# Reshaping a minibinder for a bacterial pyridoxamine 5'-phosphate oxidase N-terminal domain-containing protein

The target, a bacterial protein containing a pyridoxamine 5'-phosphate oxidase N-terminal domain: MVSISAPVQTLLGTDAVAHCWTMNKNGTPQVSVVWVIAQGDEILFGTDAHSQKALNLRRDPKVVLSIKDTERNERGYQRHLVIRGTARIEVGPDPALMDQLARKYTGLTHHPLALRDSPTCAVVRVTIDRISGVGPWIDEIDLTESLERVPQLS

The starting minibinder, 87 residues long: SEKKRMLRKAETLLDTIKELEEMAKDDDDDDDDKEEKKQQKEIHKVAMKEMIKEFVKNNPKYENLLKGLDNDDATISDLEKYIKALK

Predicted complex (target, then binder):
């Protein structure tokens, strides 16, 4: 089991949005924006079960999440977190998760959109295979390039 | 403060809206990818409008910010004006 380090937990606890990379059927990448939250050692986000990213992940569960930090390291490089993972999708309404995401990103107590209660709501759960990016993500030592691989027990 | 925290989140949402608008201009994207980005942009606009409405509900001295806010046609420039008015 791979644990999310404290610096990663700190960044995931902010309202920084994640860029979500999935693979289209024709082999081109699709990029979208998602609201994310850490739960245990998984990263969760909500989407519509019929969205392109959900269709892509059902066919090929490889996903990349990229999150930009507001900080630069001591050499001036922009800090950012890159998570390579494997997705599982659970279809059905999840108002508790949607409200948690809304509080995190907007401060609202209830998610303002109909997806919150929709039968087509889908929760995507990302198991982390690798962490990289410029920042103290692995050892709390700020690296210009993150070359460290996070061991994945499978 | 409540205002400063709300402003930081609103600025993040606005930056996201701008990014989604730029991403939707990619000529290589198919129609479904472009439509998803448009929908994400509208979702973020709704969230930002609801944040401002909730803030004004609790801070009536900013009631004038509600003028035009419930307009479905709000542009990025309109949203920038709301943020600027709160600063």

The binder's first helix lies along target Asp15, His19, Val31 and Val33. Its second runs from a polar patch around target Gln30, Gln52 and Lys53 to a largely nonpolar one formed by Trp35, Thr106, Leu108, Pro112 and Leu113.

All structures and binding outcomes here are computed, not measured. Each mutant carries one or two swaps in the binder and is compared with the parent sequence, the best design so far.

## 1. Positions 20 and 36

Changing leucine 20 to phenylalanine and glutamate 36 to glycine is predicted to diminish binding greatly. In the first helix, Leu20 rests on target Val33, whereas Phe20 only grazes other residues. In the second, glycine gives up Glu36's hydrogen bonds to target Gln30 and Gln52 and its salt bridge to Lys53. The binder shifts, and either swap could be responsible.

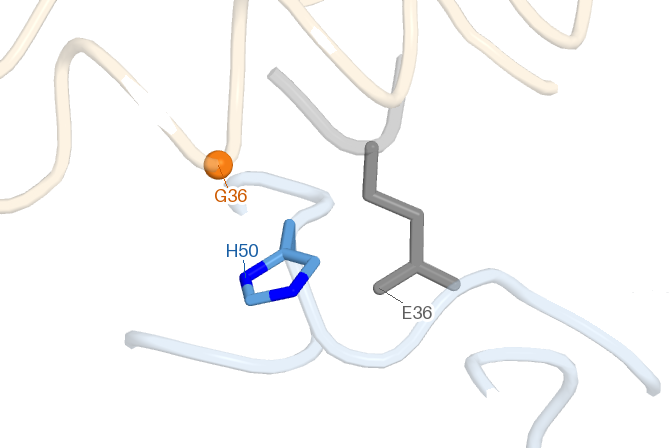
Glutamate 36 to glycine near target His50, with the old binder overlaid on the new pose (old side chain gray, new orange, target residues blue). These views use one predicted model apiece and draw its polar contacts as dashes; the description keeps to bonds found in a majority of the models.

## 2. Position 44

Histidine 44 to arginine is strongly disfavored by the calculation. From the second helix, His44 packs against target Trp35 and hydrogen-bonds to it, while the mutant has no reliable placement. A long, charged side chain may suit this aromatic surface poorly.

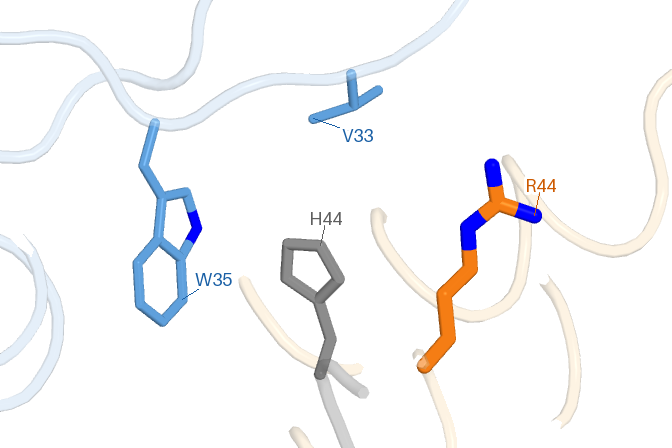
Histidine 44 to arginine, overlaid on the parent's pose beside target Val33 and Trp35.

## 3. Positions 40 and 54

With glutamine 40 to lysine and glutamate 54 to tyrosine, the modelled interface deteriorates sharply. Gln40 lies against target Val33 and hydrogen-bonds to its backbone, and Glu54 leans on target Leu108. The mutant's position is too uncertain to show which swap does the damage.

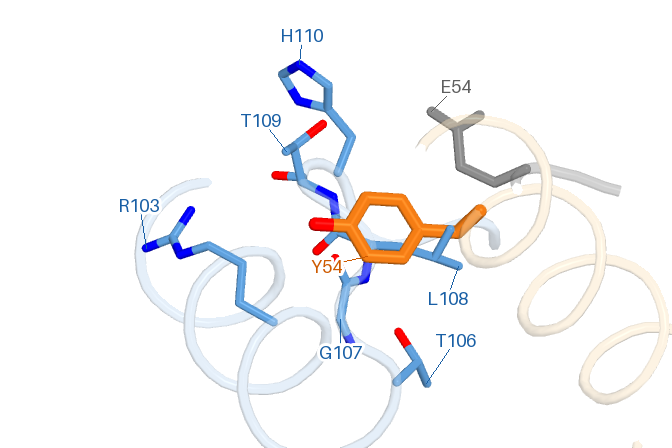
Glutamate 54 to tyrosine, overlaid on the parent's pose near target Thr106, Gly107 and Leu108.

## 4. Positions 12 and 47

The mutant with threonine 12 to lysine and alanine 47 to isoleucine comes out ahead in the prediction. Thr12 hardly reaches target Asp15, but lysine forms a salt bridge with it. Ala47 touches only target Trp35, while the larger isoleucine also meets Thr106, Pro112 and Leu113.

Charge pairing and fuller nonpolar packing could both contribute, apparently outweighing the loss of binder Gln40's hydrogen bond and His44's hold on target Trp35. Both swaps enter the parent sequence.

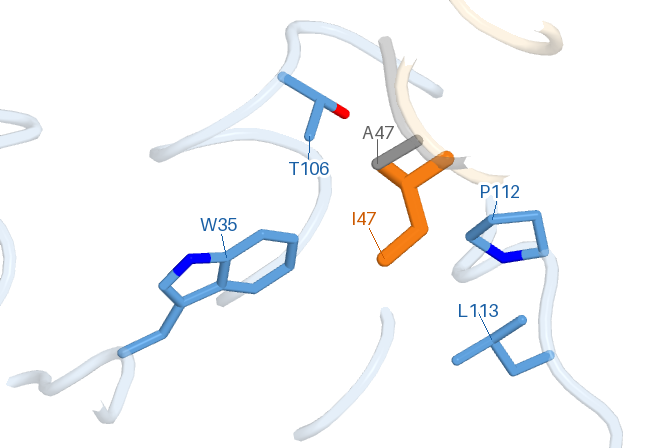
Alanine 47 to isoleucine among target Trp35, Thr106, Pro112 and Leu113.

## 5. Positions 36 and 47

Swapping glutamate 36 to histidine and isoleucine 47 to valine is expected to hurt. His36 rests on target Ser32, abandoning glutamate's links to Gln52 and Lys53. Valine keeps all of isoleucine's partners, so the lost salt bridge is the likelier cause, though the smaller side chain may also fill its space less well.

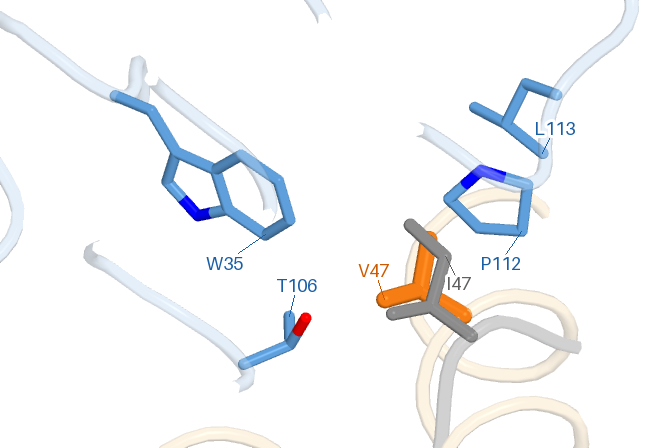
Isoleucine 47 to valine beside target Trp35, Thr106, Pro112 and Leu113.

## 6. Position 37

Lysine 37 to asparagine is predicted to boost binding and is carried forward. Both residues merely brush target Val31, and asparagine also skims Ser32, so direct contacts explain little. The benefit may be indirect: binder Leu20 now packs against target Val33, and binder Asp32 against target Gln52.

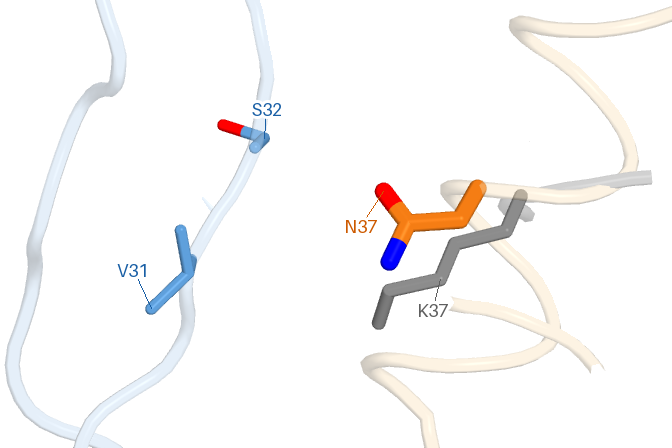
Lysine 37 to asparagine next to target Val31 and Ser32.

## 7. Positions 9 and 23

Lysine 9 to asparagine, together with methionine 23 to histidine, falls far behind in the prediction. Lys9 pairs with target Asp15, hydrogen-bonds to the Lys104 backbone and touches Thr106, while Met23 covers target Val31 through Val33. No dependable pose emerges, perhaps because asparagine lacks lysine's charge and reach, or because histidine is more polar than methionine.

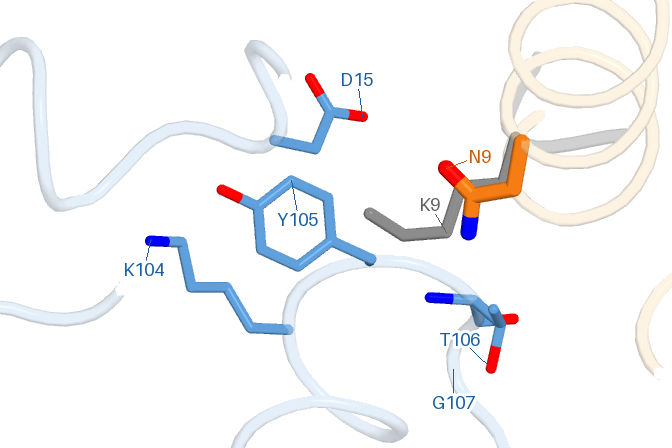
Lysine 9 to asparagine near target Asp15, Lys104 and Thr106.

## 8. Position 37

The calculation disfavors asparagine 37 to glutamate. Glu37 makes only glancing contact with target Val31, and the packing that binder Leu20 and Asp32 gained with Asn37 disappears. Since both lysine and glutamate trail asparagine, a shorter, uncharged side chain may fit best here.

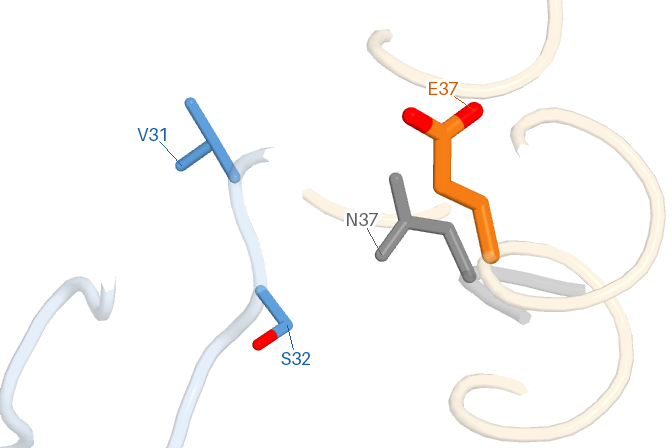
Asparagine 37 to glutamate next to target Val31 and Ser32.

## 9. Positions 12 and 32

Changing lysine 12 to glutamate and aspartate 32 to asparagine is expected to hurt badly. A negative charge now faces target Asp15 in place of a salt bridge, and repulsion may be why the binder shifts. Asn32 adds contacts with target His50 and Ser51, but binder Arg8 loses its own bridge to Asp15, and Lys9 lets go of target Lys104 and Thr106.

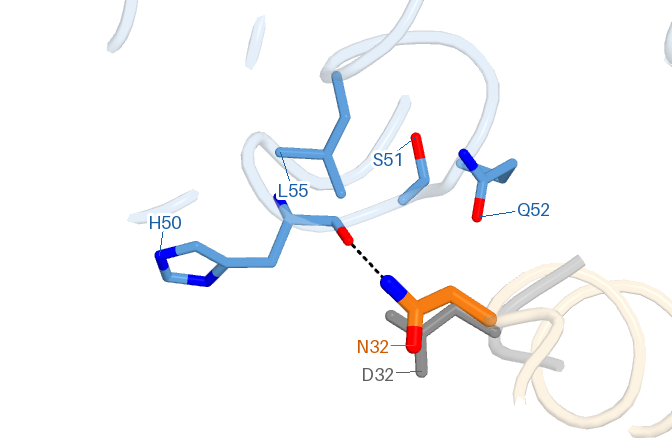
Aspartate 32 to asparagine near target His50, Ser51 and Gln52, with the old binder overlaid on the new pose.

## 10. Position 50

Glutamate 50 to lysine leaves predicted binding about the same, so the parent sequence stands. Both side chains lie against target Pro112, and lysine adds a hydrogen bond to its backbone. Packing, which either can supply, seems to matter more than the sign of the charge.

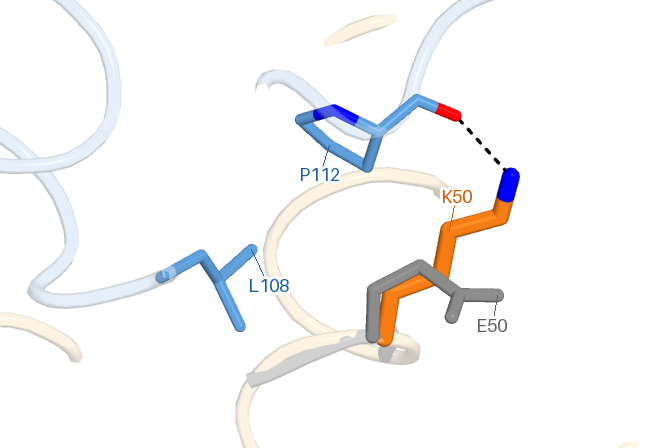
Glutamate 50 to lysine beside target Leu108 and Pro112.

## 11. Positions 36 and 50

The modelled interface deteriorates severely with glutamate 36 to glutamine and glutamate 50 to arginine. The mutant cannot be placed with confidence. Glutamine resembles glutamate in shape but cannot form the salt bridge to target Lys53. Because position 50 tolerates lysine, suspicion falls on Gln36, although arginine is not tested alone.

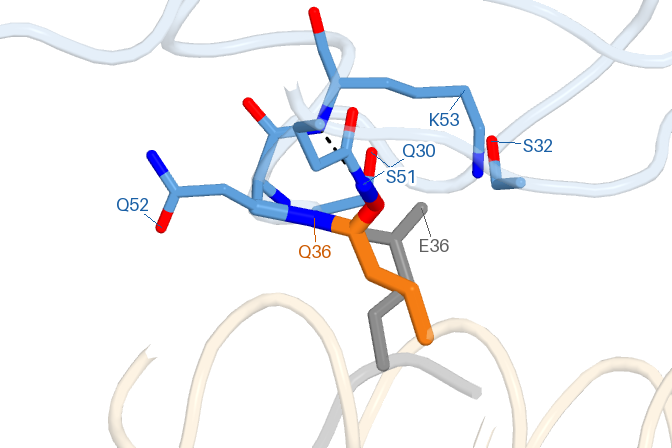
Glutamate 36 to glutamine near target Gln30, Gln52 and Lys53.

## 12. Positions 13 and 32

Leucine 13 to glutamate with aspartate 32 to asparagine comes out behind in the prediction. Leu13 has no stable target partner, but Glu13 brings a like charge close to target Asp15. The binder moves, and its Arg8 and Lys9 lose their bridges to that aspartate, while Asn32 touches target Ser51 and Gln52. Repulsion is again plausible, but both shifted mutants with an acid near Asp15 also carry Asn32, which may share the blame.

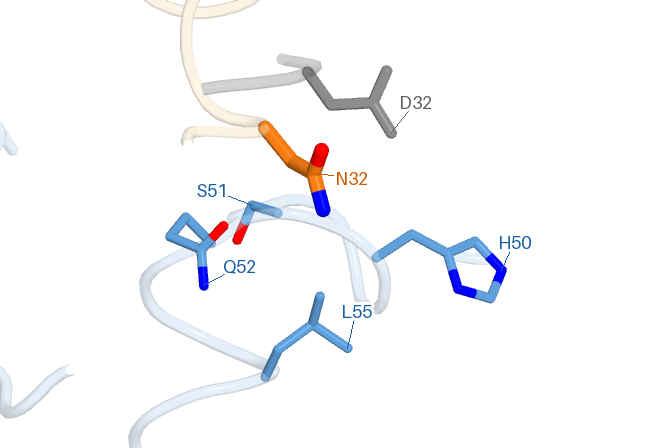
Aspartate 32 to asparagine near target Ser51 and Gln52, with the old binder overlaid on the new pose.

## 13. Positions 54 and 70

Glutamate 54 to asparagine plus aspartate 70 to lysine is predicted to diminish binding drastically. Glu54 packs against target Leu108, while Asp70 sits in a binder loop with no lasting target contact. The shorter asparagine might miss Leu108, but without a trustworthy pose the cause stays unclear.

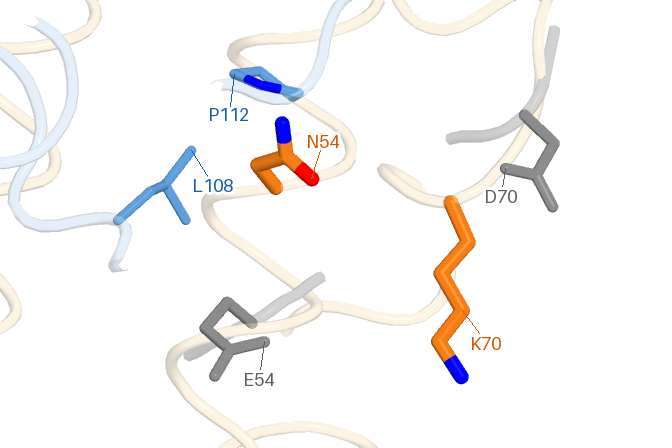
Glutamate 54 to asparagine and aspartate 70 to lysine, overlaid on the parent's pose with target Leu108 and Pro112.

## 14. Position 19

The calculation is essentially indifferent to glutamate 19 to leucine, and the swap is not kept. Leucine loses the hydrogen bond to target His19 but still lies against it, suggesting that the bond is dispensable or that nonpolar contact compensates.

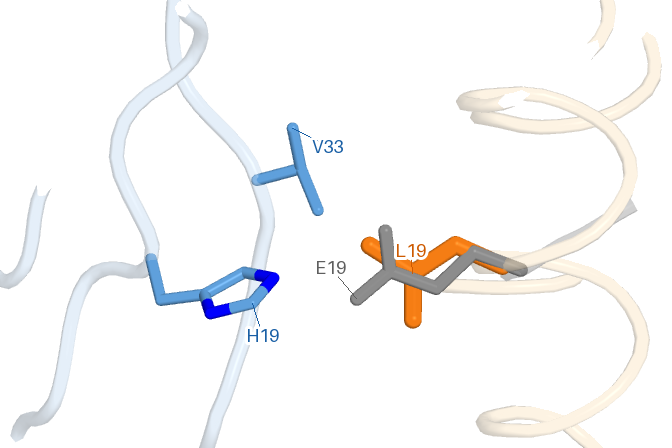
Glutamate 19 to leucine beside target His19 and Val33.

## 15. Position 33

With aspartate 33 to serine, the prediction hardly changes and the parent sequence stays. Asp33 rests on target Gln30, whereas serine only skims Asn24, Gln30 and Gln52. The aspartate apparently contributes little.

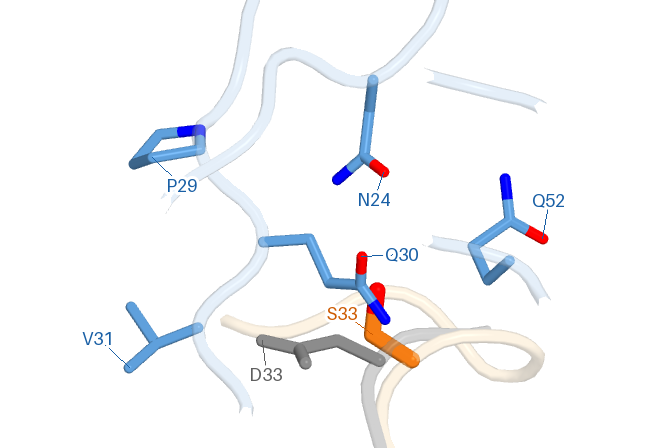
Aspartate 33 to serine near target Asn24, Gln30 and Gln52.

## 16. Positions 33 and 44

The modelled interface improves with aspartate 33 to asparagine and histidine 44 to leucine, and both swaps are kept. Asn33 stays against target Gln30 and adds hydrogen bonds to Asn24 and the Pro29 backbone; unlike aspartate, its amide can donate to a backbone carbonyl. Leu44 packs against target Trp35, which His44 only grazes in the parent sequence. Binder Asp32 loses contact with target Gln52. Neither swap is tested alone, so the gain belongs to the pair.

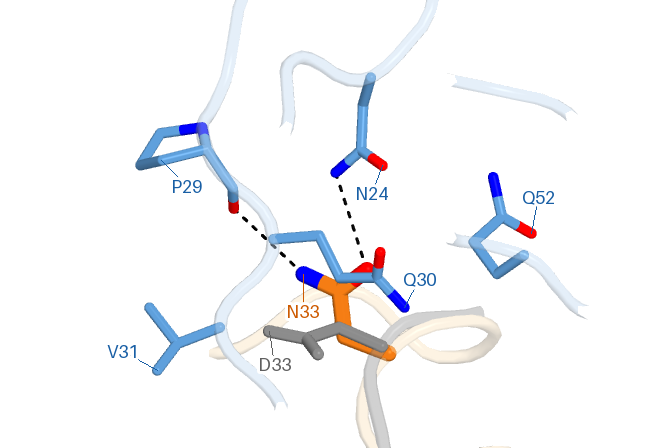
Aspartate 33 to asparagine beside target Asn24, Pro29 and Gln30.

## What this target wants

The best design carries the new residues Lys12, Asn33, Asn37, Leu44 and Ile47. It has a confidently modelled interface and is predicted to bind far better than the starting design.

Its sequence: SEKKRMLRKAEKLLDTIKELEEMAKDDDDDDDNKEENKQQKEILKVIMKEMIKEFVKNNPKYENLLKGLDNDDATISDLEKYIKALK

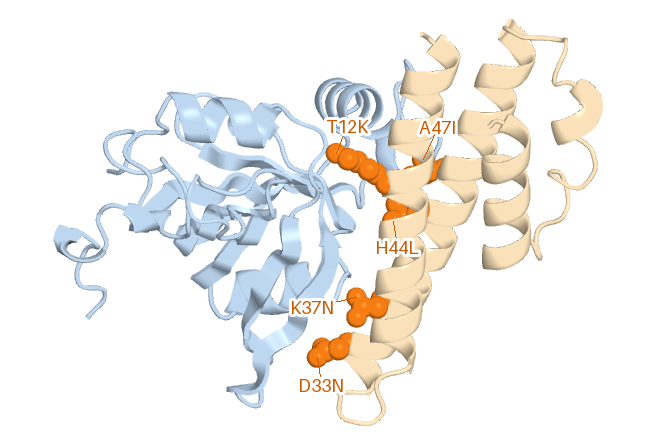
The final complex, with the target pale blue, the binder pale orange and the changed side chains as orange spheres.

On the first helix, the predictions favor positive charges at binder positions 8, 9 and 12 around target Asp15, and nonpolar Leu20 and Met23 over target Val33 and Val31.

On the second, they favor glutamate at 36 facing target Lys53, with neutral amides at 33 and 37. Farther along, they favor aliphatic side chains: Leu44 and Ile47 on target Trp35, with Ile43, Val46 and Met51 covering target Leu113, Thr106 and Leu108. Binder position 19 accepts glutamate or leucine, and position 50 glutamate or lysine.

The calculations argue against arginine at 44 and charged residues at 37. They also caution against acids near target Asp15 and against replacing binder Lys9, Glu36 or Glu54, though these warnings rest on paired swaps.